The starting design was a 117-residue nanobody, modelled against a ThiS family protein from unclassified Deltaproteobacteria.

Target sequence: MAEVNIQGIFGNRFLREKFILNLKEGVSIKEVFSKIDSHLKIKFFKKNLKGLSGGIVILVNGQPVRSPSESDISIKDDDQISILRVIAGG

Starting nanobody: QVQLQESGGGLVQPGGSLRLSCAASGSISRIYVMGWYRQAPGKQREPVAISINERDLLYAEPVKGRFTISRDNAQNKVYLQMNSLKPEDTAVYYCWLNDIEEFRESWGQGTQVTVSS

Predicted starting complex, target first:
């Protein structure tokens, strides 16, 4: 199962979350973002696909993903996804 | 488990420069992020500059072009070169480390930067 770590201010909420997503086949970062929103019952990540240019640091197994909308990375079972908000703003 | 020690703060005139240093010690995983936050009087703590690794660097908009973050992974140090300082840069500057593998962040005690004539 993929592990998700989220830290920082997203929208008007402070998040410090660690949870598991069940991923059968490889999925895109965009789909992972939708699953995060569903898990946390929020509407932020699906709408914010700018990645680094939007002040969101995304690491997959320690490697940065600069643009979720343009990434061809497939997220699989046992991947570790870390998402940090490092710059204030929406 | 991680200790952060800042240095380099002080009082400078507008337009001046300061260089902040931060040394990390203790048990640190292979994958970690370091950087600088600041807190002005009566304000919330805000990010200033973040080093994801030695190459991938992020800056808050108010400091772009004036501040430069750099990182020495061999010595577990991070630096903040602050040029063209303005009175609105006056704050306590905190070194910050996020140990990604341990889901743990650490903060330094802070170093005061005061920009005033």
């Amino acid at each position: 199962m993929a592990e998700v770590n989220i830290q920082g201010i997203f929208g008007n909420r402070f998040l410090r979350e660690k949870f598991i997503l069940n991923l059968k086949e490889g999925v895109s970062i965009k789909e992972v973002f939708s699953k995060i929103d569903s898990h946390l019952k929020i509407k932020f990540f699906k709408k914010n696909l700018k990645g680094l240019s939007g002040g969101i640091v995304i690491l997959v197994n320690g490697q940065p993903v600069r643009s979720p909308s343009e990434s061809d990375i497939s997220i699989k079972d046992d991947d570790q996804i870390s998402i940090l908000r490092v710059i204030a703003g929406g | 488990q991680v200790q952060l020690q800042e240095s380099g703060g002080g009082l400078v005139q507008p337009g001046g420069s300061l260089r902040l240093s931060c040394a990390a010690s203790g048990s640190i995983s292979r994958i970690y992020v370091m950087g600088w936050y600041r807190q002005a009087p009566g304000k919330q703590r805000e990010p200033v500059a973040i080093s994801i690794n030695e190459r991938d660097l992020l800056y808050a908009e108010p400091v772009k072009g004036r501040f430069t973050i750099s990182r020495d992974n061999a010595q577990n140090k991070v630096y903040l070169q602050m040029n063209s300082l303005k009175p609105e840069d006056t704050a306590v500057y905190y070194c910050w480390l996020n140990d990604i593998e341990e889901f743990r962040e650490s903060w330094g005690q802070g170093t005061q930067v005061t920009v005033s004539s």

Every structure and every change in binding described here came from computation, with nothing measured in a lab.

The nanobody's third binding loop, CDR3, lay across the target's strands. Its Asn98 hydrogen-bonded to target Gln7, Ile100 rested on target Leu59 and Leu84, and Phe103 covered target Asn5, Gln7, Arg16 and Glu17. In CDR2, Ile50, Ile52 and Leu58 met the target's hydrophobic Val86, Val57 and Leu52 respectively, while Asp56 formed a salt bridge with target Arg66. Ile31 in CDR1 touched target Gly62, and framework Pro47 sat against target Val86 and Ile87. Each new design was made from the best one so far, called the baseline.

I50L, F103Y and R104G in the binder gave a design predicted to bind less well than the baseline. Ile50 had leaned on target Val86 and Phe103 on the polar strand surface, while Arg104 had only grazed target Arg16. The variant could not be placed reliably, so its contacts offered no way to divide the blame, and the mutations were dropped.

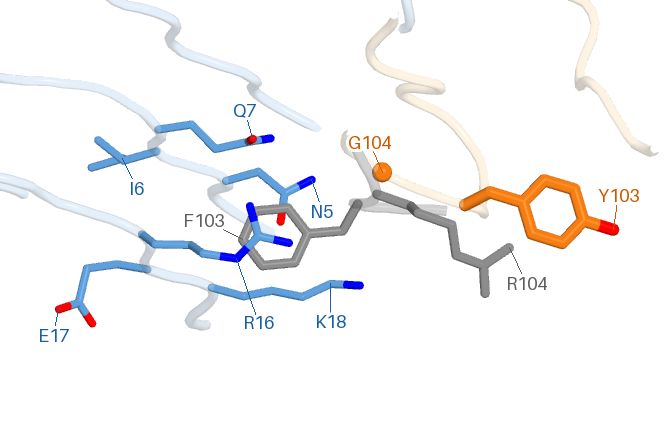
F103Y and R104G laid onto the earlier pose near target Asn5, Gln7, Arg16 and Glu17, with old side chains gray, new ones orange and target residues blue. These views use one predicted model apiece and draw its polar contacts as dashes; only those that persist from model to model count as bonds in the text.

As a result of I100Y, predicted affinity for the target fell. Isoleucine had nestled against target Leu59 and Leu84, whereas the tyrosine design had no dependable pose. A large ring with a polar tip may fit poorly on those two leucines. Ile100 stayed.

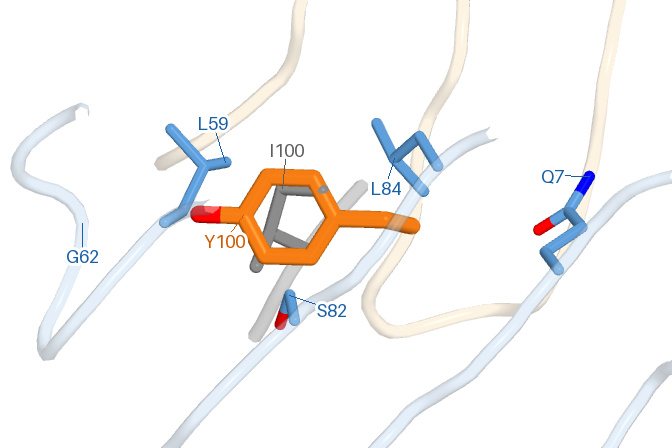
I100Y beside target Leu59, Ser82 and Leu84.

Between the baseline and the E101D variant, neither was the better predicted binder. This CDR3 glutamate had just brushed target Gln80, and the shorter aspartate just brushed target Lys18. With the charge preserved and little contact at stake, a tie made sense, and the baseline stood.

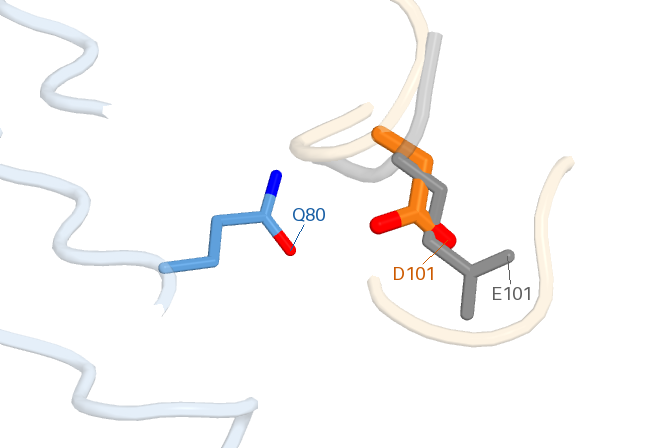
E101D near target Gln80.

F103M made for a far better predicted binder than the baseline. Methionine kept the contacts with target Asn5, Gln7 and Glu17, reached Lys18, and engaged Arg16 through a backbone hydrogen bond. Elsewhere in CDR3, Trp96 settled on target Leu84, and Ile100 and Glu102 gained backbone hydrogen bonds to target Asn5 and Arg16 respectively. Replacing a rigid ring with a slender, flexible chain probably let the loop lie more snugly along the strands. This design became the baseline.

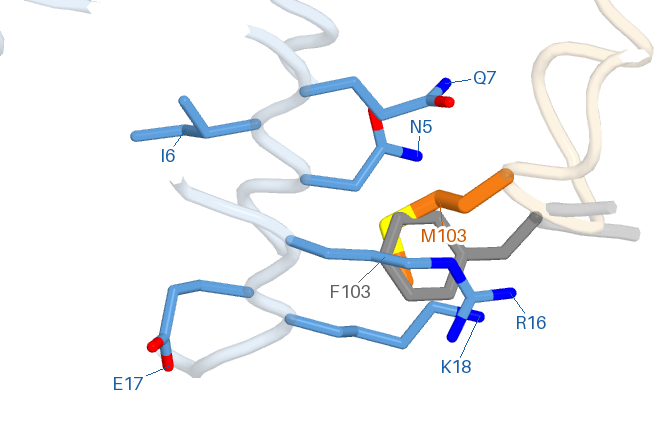
F103M among target Asn5, Gln7, Arg16, Glu17 and Lys18.

With I50T, N98K and I100L, predicted affinity dropped sharply. Ile50 had covered target Val86, Asn98 had bonded to target Gln7 while touching Leu84, and Ile100 had engaged target Asn5 and Leu59. No trustworthy pose remained. A polar threonine on a hydrophobic spot, or a long charged lysine in place of a compact amide, could each be costly, but neither was tested alone. None of the mutations was kept.

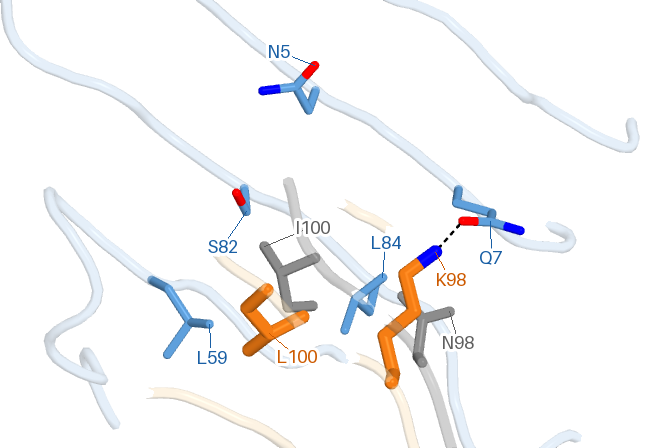
I100L and N98K near target Asn5, Gln7, Leu59 and Leu84.

Of the baseline and the M103Y variant, the better predicted binder was the baseline, by a wide margin. Methionine had fitted along target Asn5, Gln7, Glu17 and Lys18, with a backbone bond to Arg16, while the tyrosine design found no convincing placement. Together with the phenylalanine result, this suggested that an aromatic ring suits the site poorly, even with a hydroxyl to offer its polar neighbours.

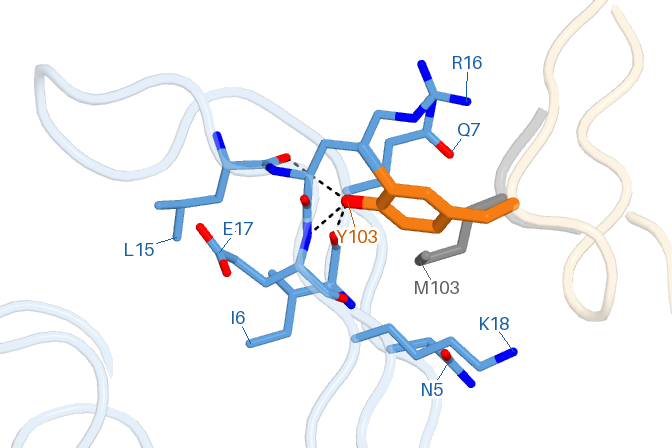
M103Y beside target Asn5, Gln7 and Arg16 through Lys18.

E101I left the binder on par with the baseline in predicted binding. Where glutamate had hardly touched target Lys18, isoleucine made a backbone hydrogen bond to it. That bond brought no clear benefit, and the negative charge appeared dispensable. The baseline kept Glu101.

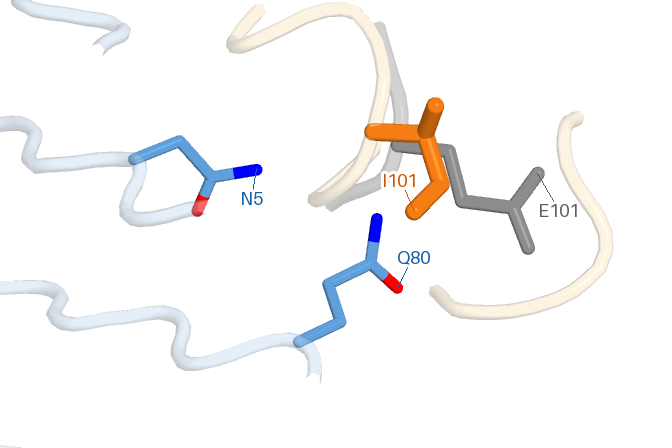
E101I near target Asn5 and Gln80.

As a result of W96F, predicted affinity declined. The CDR3 tryptophan had rested on target Leu84, but phenylalanine held no consistent contact, and binder Pro47 also lost touch with target Ile87. The smaller ring may simply have lacked the reach. Trp96 was retained.

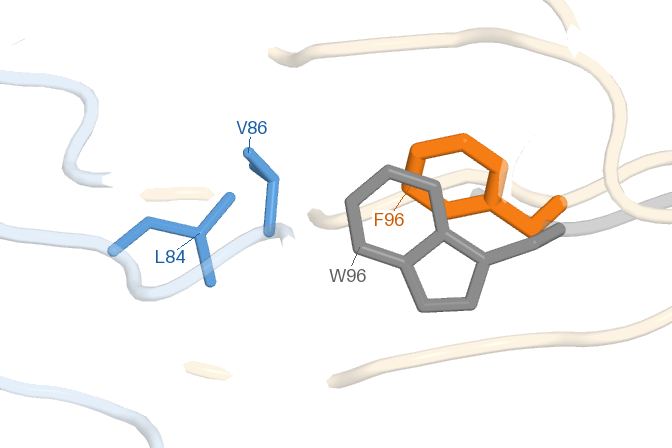
W96F beside target Leu84 and Val86.

Between the baseline and the I52V variant, the better predicted binder was the variant. Both side chains at this CDR2 position sat against target Val57, so the contacts did not explain the gain. Valine keeps isoleucine's branched, hydrophobic character with one carbon fewer, which may have eased a tight fit. I52V joined F103M in the baseline.

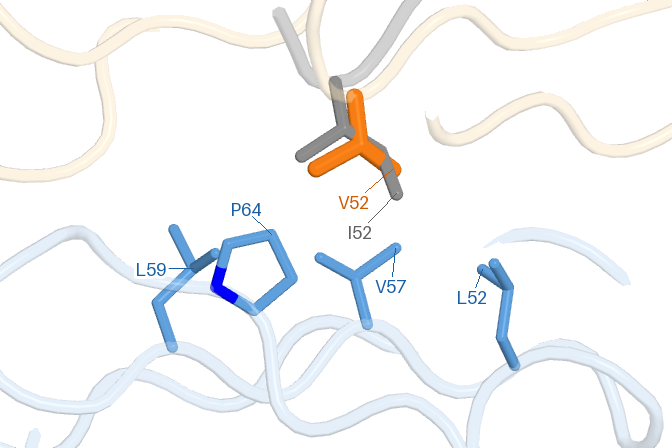
Binder I52V among target Leu52, Val57, Leu59 and Pro64.

D56E, L57H and I100L together made a poorer predicted binder than the baseline. Glu56 preserved the salt bridge to target Arg66 and the contact with Pro64, though it no longer lay against the arginine. Binder position 57 had no lasting contact before or after. Leu100 spread beyond target Leu59 to Ser82 and Leu84, while binder Asn98 lost its hold on Leu84. The binder also gained contacts from Val52 to target Leu59 and Asn53 to target Pro64, plus a backbone bond from Glu101 to target Lys18. Added contacts thus did not guarantee improvement. Leucine may have crowded binder Asn98, but the cause was not isolated, and the design was set aside.

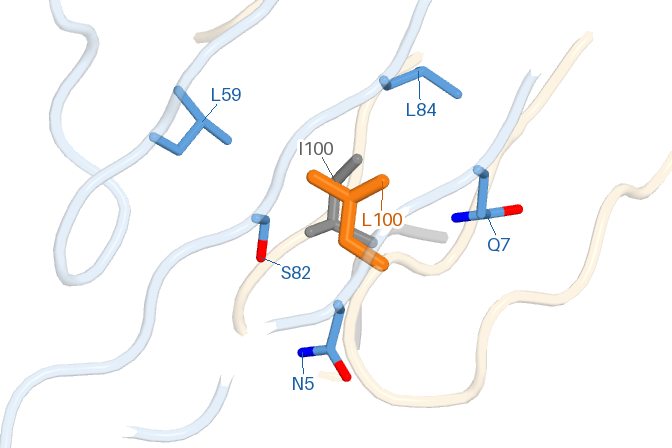
I100L near target Leu59, Ser82 and Leu84.

With D56S, N98K and E102R, predicted affinity fell steeply. The replaced residues had supplied the salt bridge to target Arg66, the hydrogen bond to Gln7 and a backbone bond to Arg16, and the variant had no reliable pose. Each mutation made the binder more positive, plausibly a liability opposite target arginines. N98K had now appeared in two large setbacks, though always in company. The baseline was unchanged.

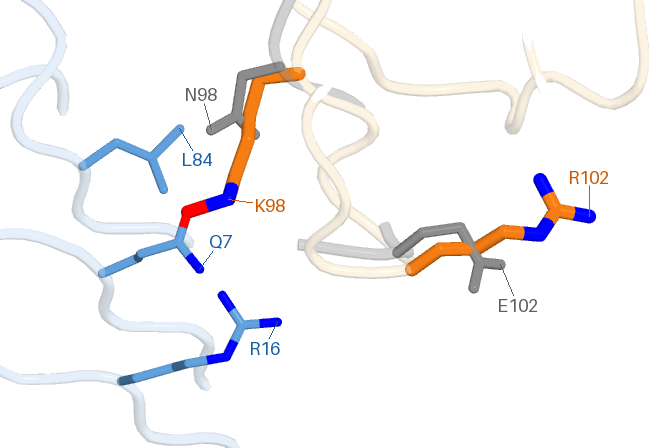
N98K and E102R near target Gln7, Arg16 and Leu84.

When W96F was tried again, now alongside Val52, the baseline was by far the better predicted binder of the two. Here tryptophan had touched both target Leu84 and Val86, and phenylalanine again kept no stable contact. Losing that broader hydrophobic cover may explain the heavier penalty.

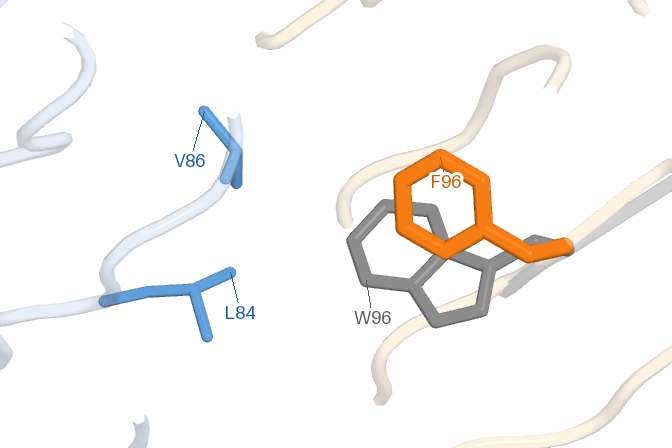
W96F next to target Leu84 and Val86.

I31F, I100V and E101I gave a design predicted to bind better than the baseline. In CDR1, Phe31 extended from target Gly62 to Asn61, and neighbouring Arg30 gained a hydrogen bond to the backbone of target Asn61 and a contact with Gly62. In CDR3, Val100 kept target Leu59, added Ser82 and made a backbone bond to Asn5, which Ile100 had by then lost. Ile101 lay against target Gln80 and formed backbone bonds to Asn5 and Lys18.

A flat ring can sit well on the exposed backbone of a glycine-containing loop, and valine and isoleucine both favor the extended shape that pairs with strands. Either effect could have helped. E101I alone had been neutral on an earlier baseline, and the gain could not be assigned to any single mutation. All three were carried forward.

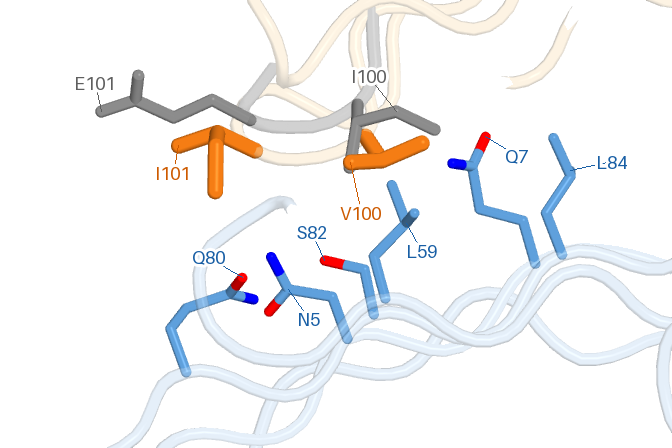
I100V and E101I among target Asn5, Leu59, Gln80 and Ser82.

As a result of D56T, predicted affinity was neither gained nor lost. Threonine stayed on target Pro64 but gave up Arg66, salt bridge included, while binder Val52 picked up target Leu59 and binder Asn53 picked up target Pro64. Either the salt bridge contributed little or the new packing made up for it. Asp56 remained.

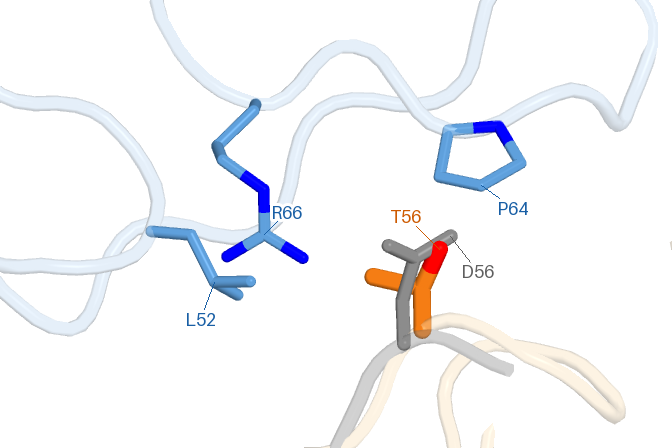
D56T near target Leu52, Pro64 and Arg66.

Of the baseline and a variant carrying W96L, I101L and M103N, the baseline was predicted to bind far better. Trp96 had only skimmed target Leu84 and Val86 in this baseline, while Ile101 and Met103 had tied CDR3 to target Asn5, Lys18 and Arg16 through backbone bonds. The variant's placement was too uncertain to read. Shrinking the tryptophan echoed the earlier losses, and a short, polar asparagine may not reproduce methionine's packing, but the effects could not be separated.

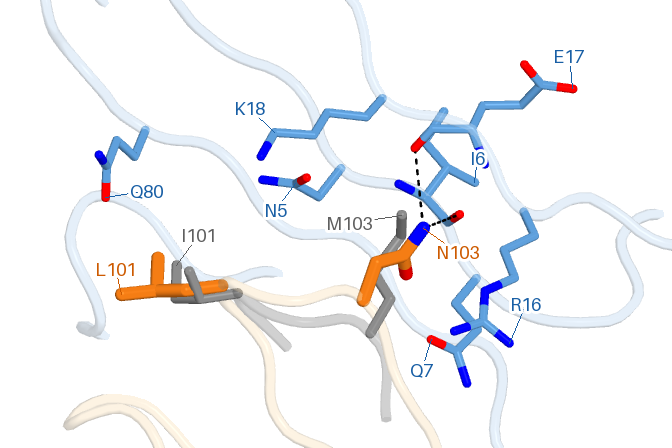
M103N and I101L near target Asn5, Gln7, Arg16, Lys18 and Gln80.

V52H, N98W and V100T produced a much poorer predicted binder than the baseline. Val52 had sat on target Val57 and Pro64, Asn98 had bonded to target Gln7, and Val100 had rested on target Leu59 and Ser82. No credible pose emerged. The mutations put polar groups at two largely hydrophobic contacts and a bulky ring in place of a small amide, any of which might have hurt. All were discarded.

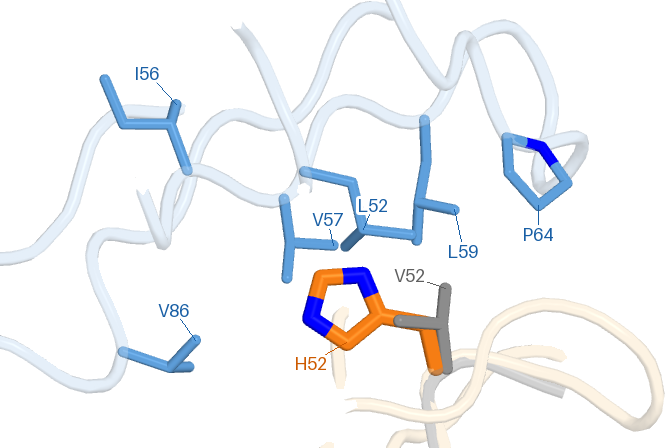
V52H laid onto the earlier pose among target Leu52, Val57, Leu59 and Pro64.

With L58M, predicted affinity stayed about level. The CDR2 leucine had touched target Leu52 and Ile87, and methionine kept both while reaching target Gly55 and Val86. Either hydrophobic side chain seemed adequate, and Leu58 stayed.

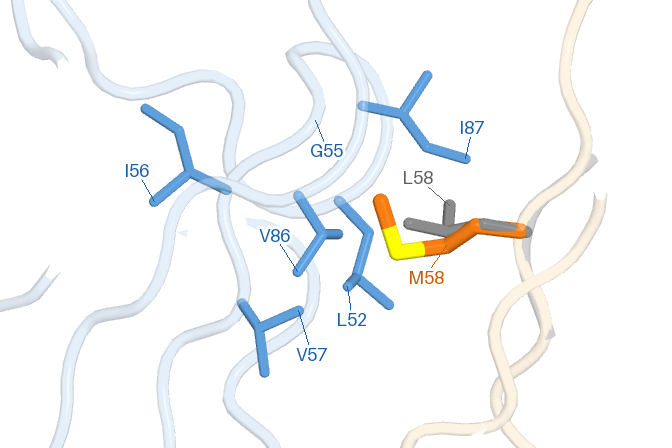
L58M beside target Leu52, Gly55, Val86 and Ile87.

The best design overall carried I31F, I52V, I100V, E101I and F103M. It was predicted to bind far better than the starting nanobody, with a confidently modelled interface.

Final nanobody: QVQLQESGGGLVQPGGSLRLSCAASGSISRFYVMGWYRQAPGKQREPVAISVNERDLLYAEPVKGRFTISRDNAQNKVYLQMNSLKPEDTAVYYCWLNDVIEMRESWGQGTQVTVSS

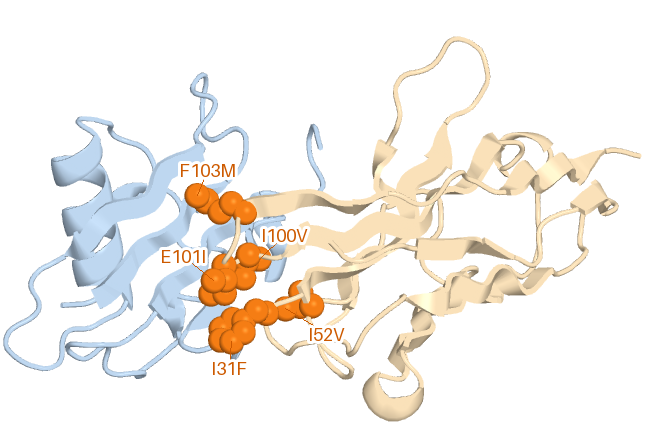
The final complex, with the target pale blue, the binder pale orange and the side chains that differ from the start as orange spheres.

The predictions favor a binder whose CDR3 lies along this target's strands, making backbone hydrogen bonds to target Asn5, Arg16 and Lys18. The clearest preference is for flexible methionine at binder position 103 over phenylalanine or tyrosine. Compact, branched valine at 100 and isoleucine at 101 suit the same arrangement, although their benefit appeared only together with Phe31, which covers the target's Asn61 and Gly62 loop. Binder Trp96 is worth keeping near target Leu84 and Val86 even when its contact looks light. So, on less direct evidence, is binder Asn98, with its hydrogen bond to target Gln7.

In CDR2, the predictions favor modest hydrophobic side chains: valine at 52 against target Val57, leucine or methionine at 58 against target Leu52 and Ile87, and probably isoleucine at 50 against target Val86. Binder position 56 accepts aspartate or threonine, so its salt bridge appears optional. The things to avoid in the binder are aromatic rings at 103, tyrosine at 100 and a smaller residue at 96, along with combinations that put polar groups on the hydrophobic contacts or add positive charge opposite the target's arginines.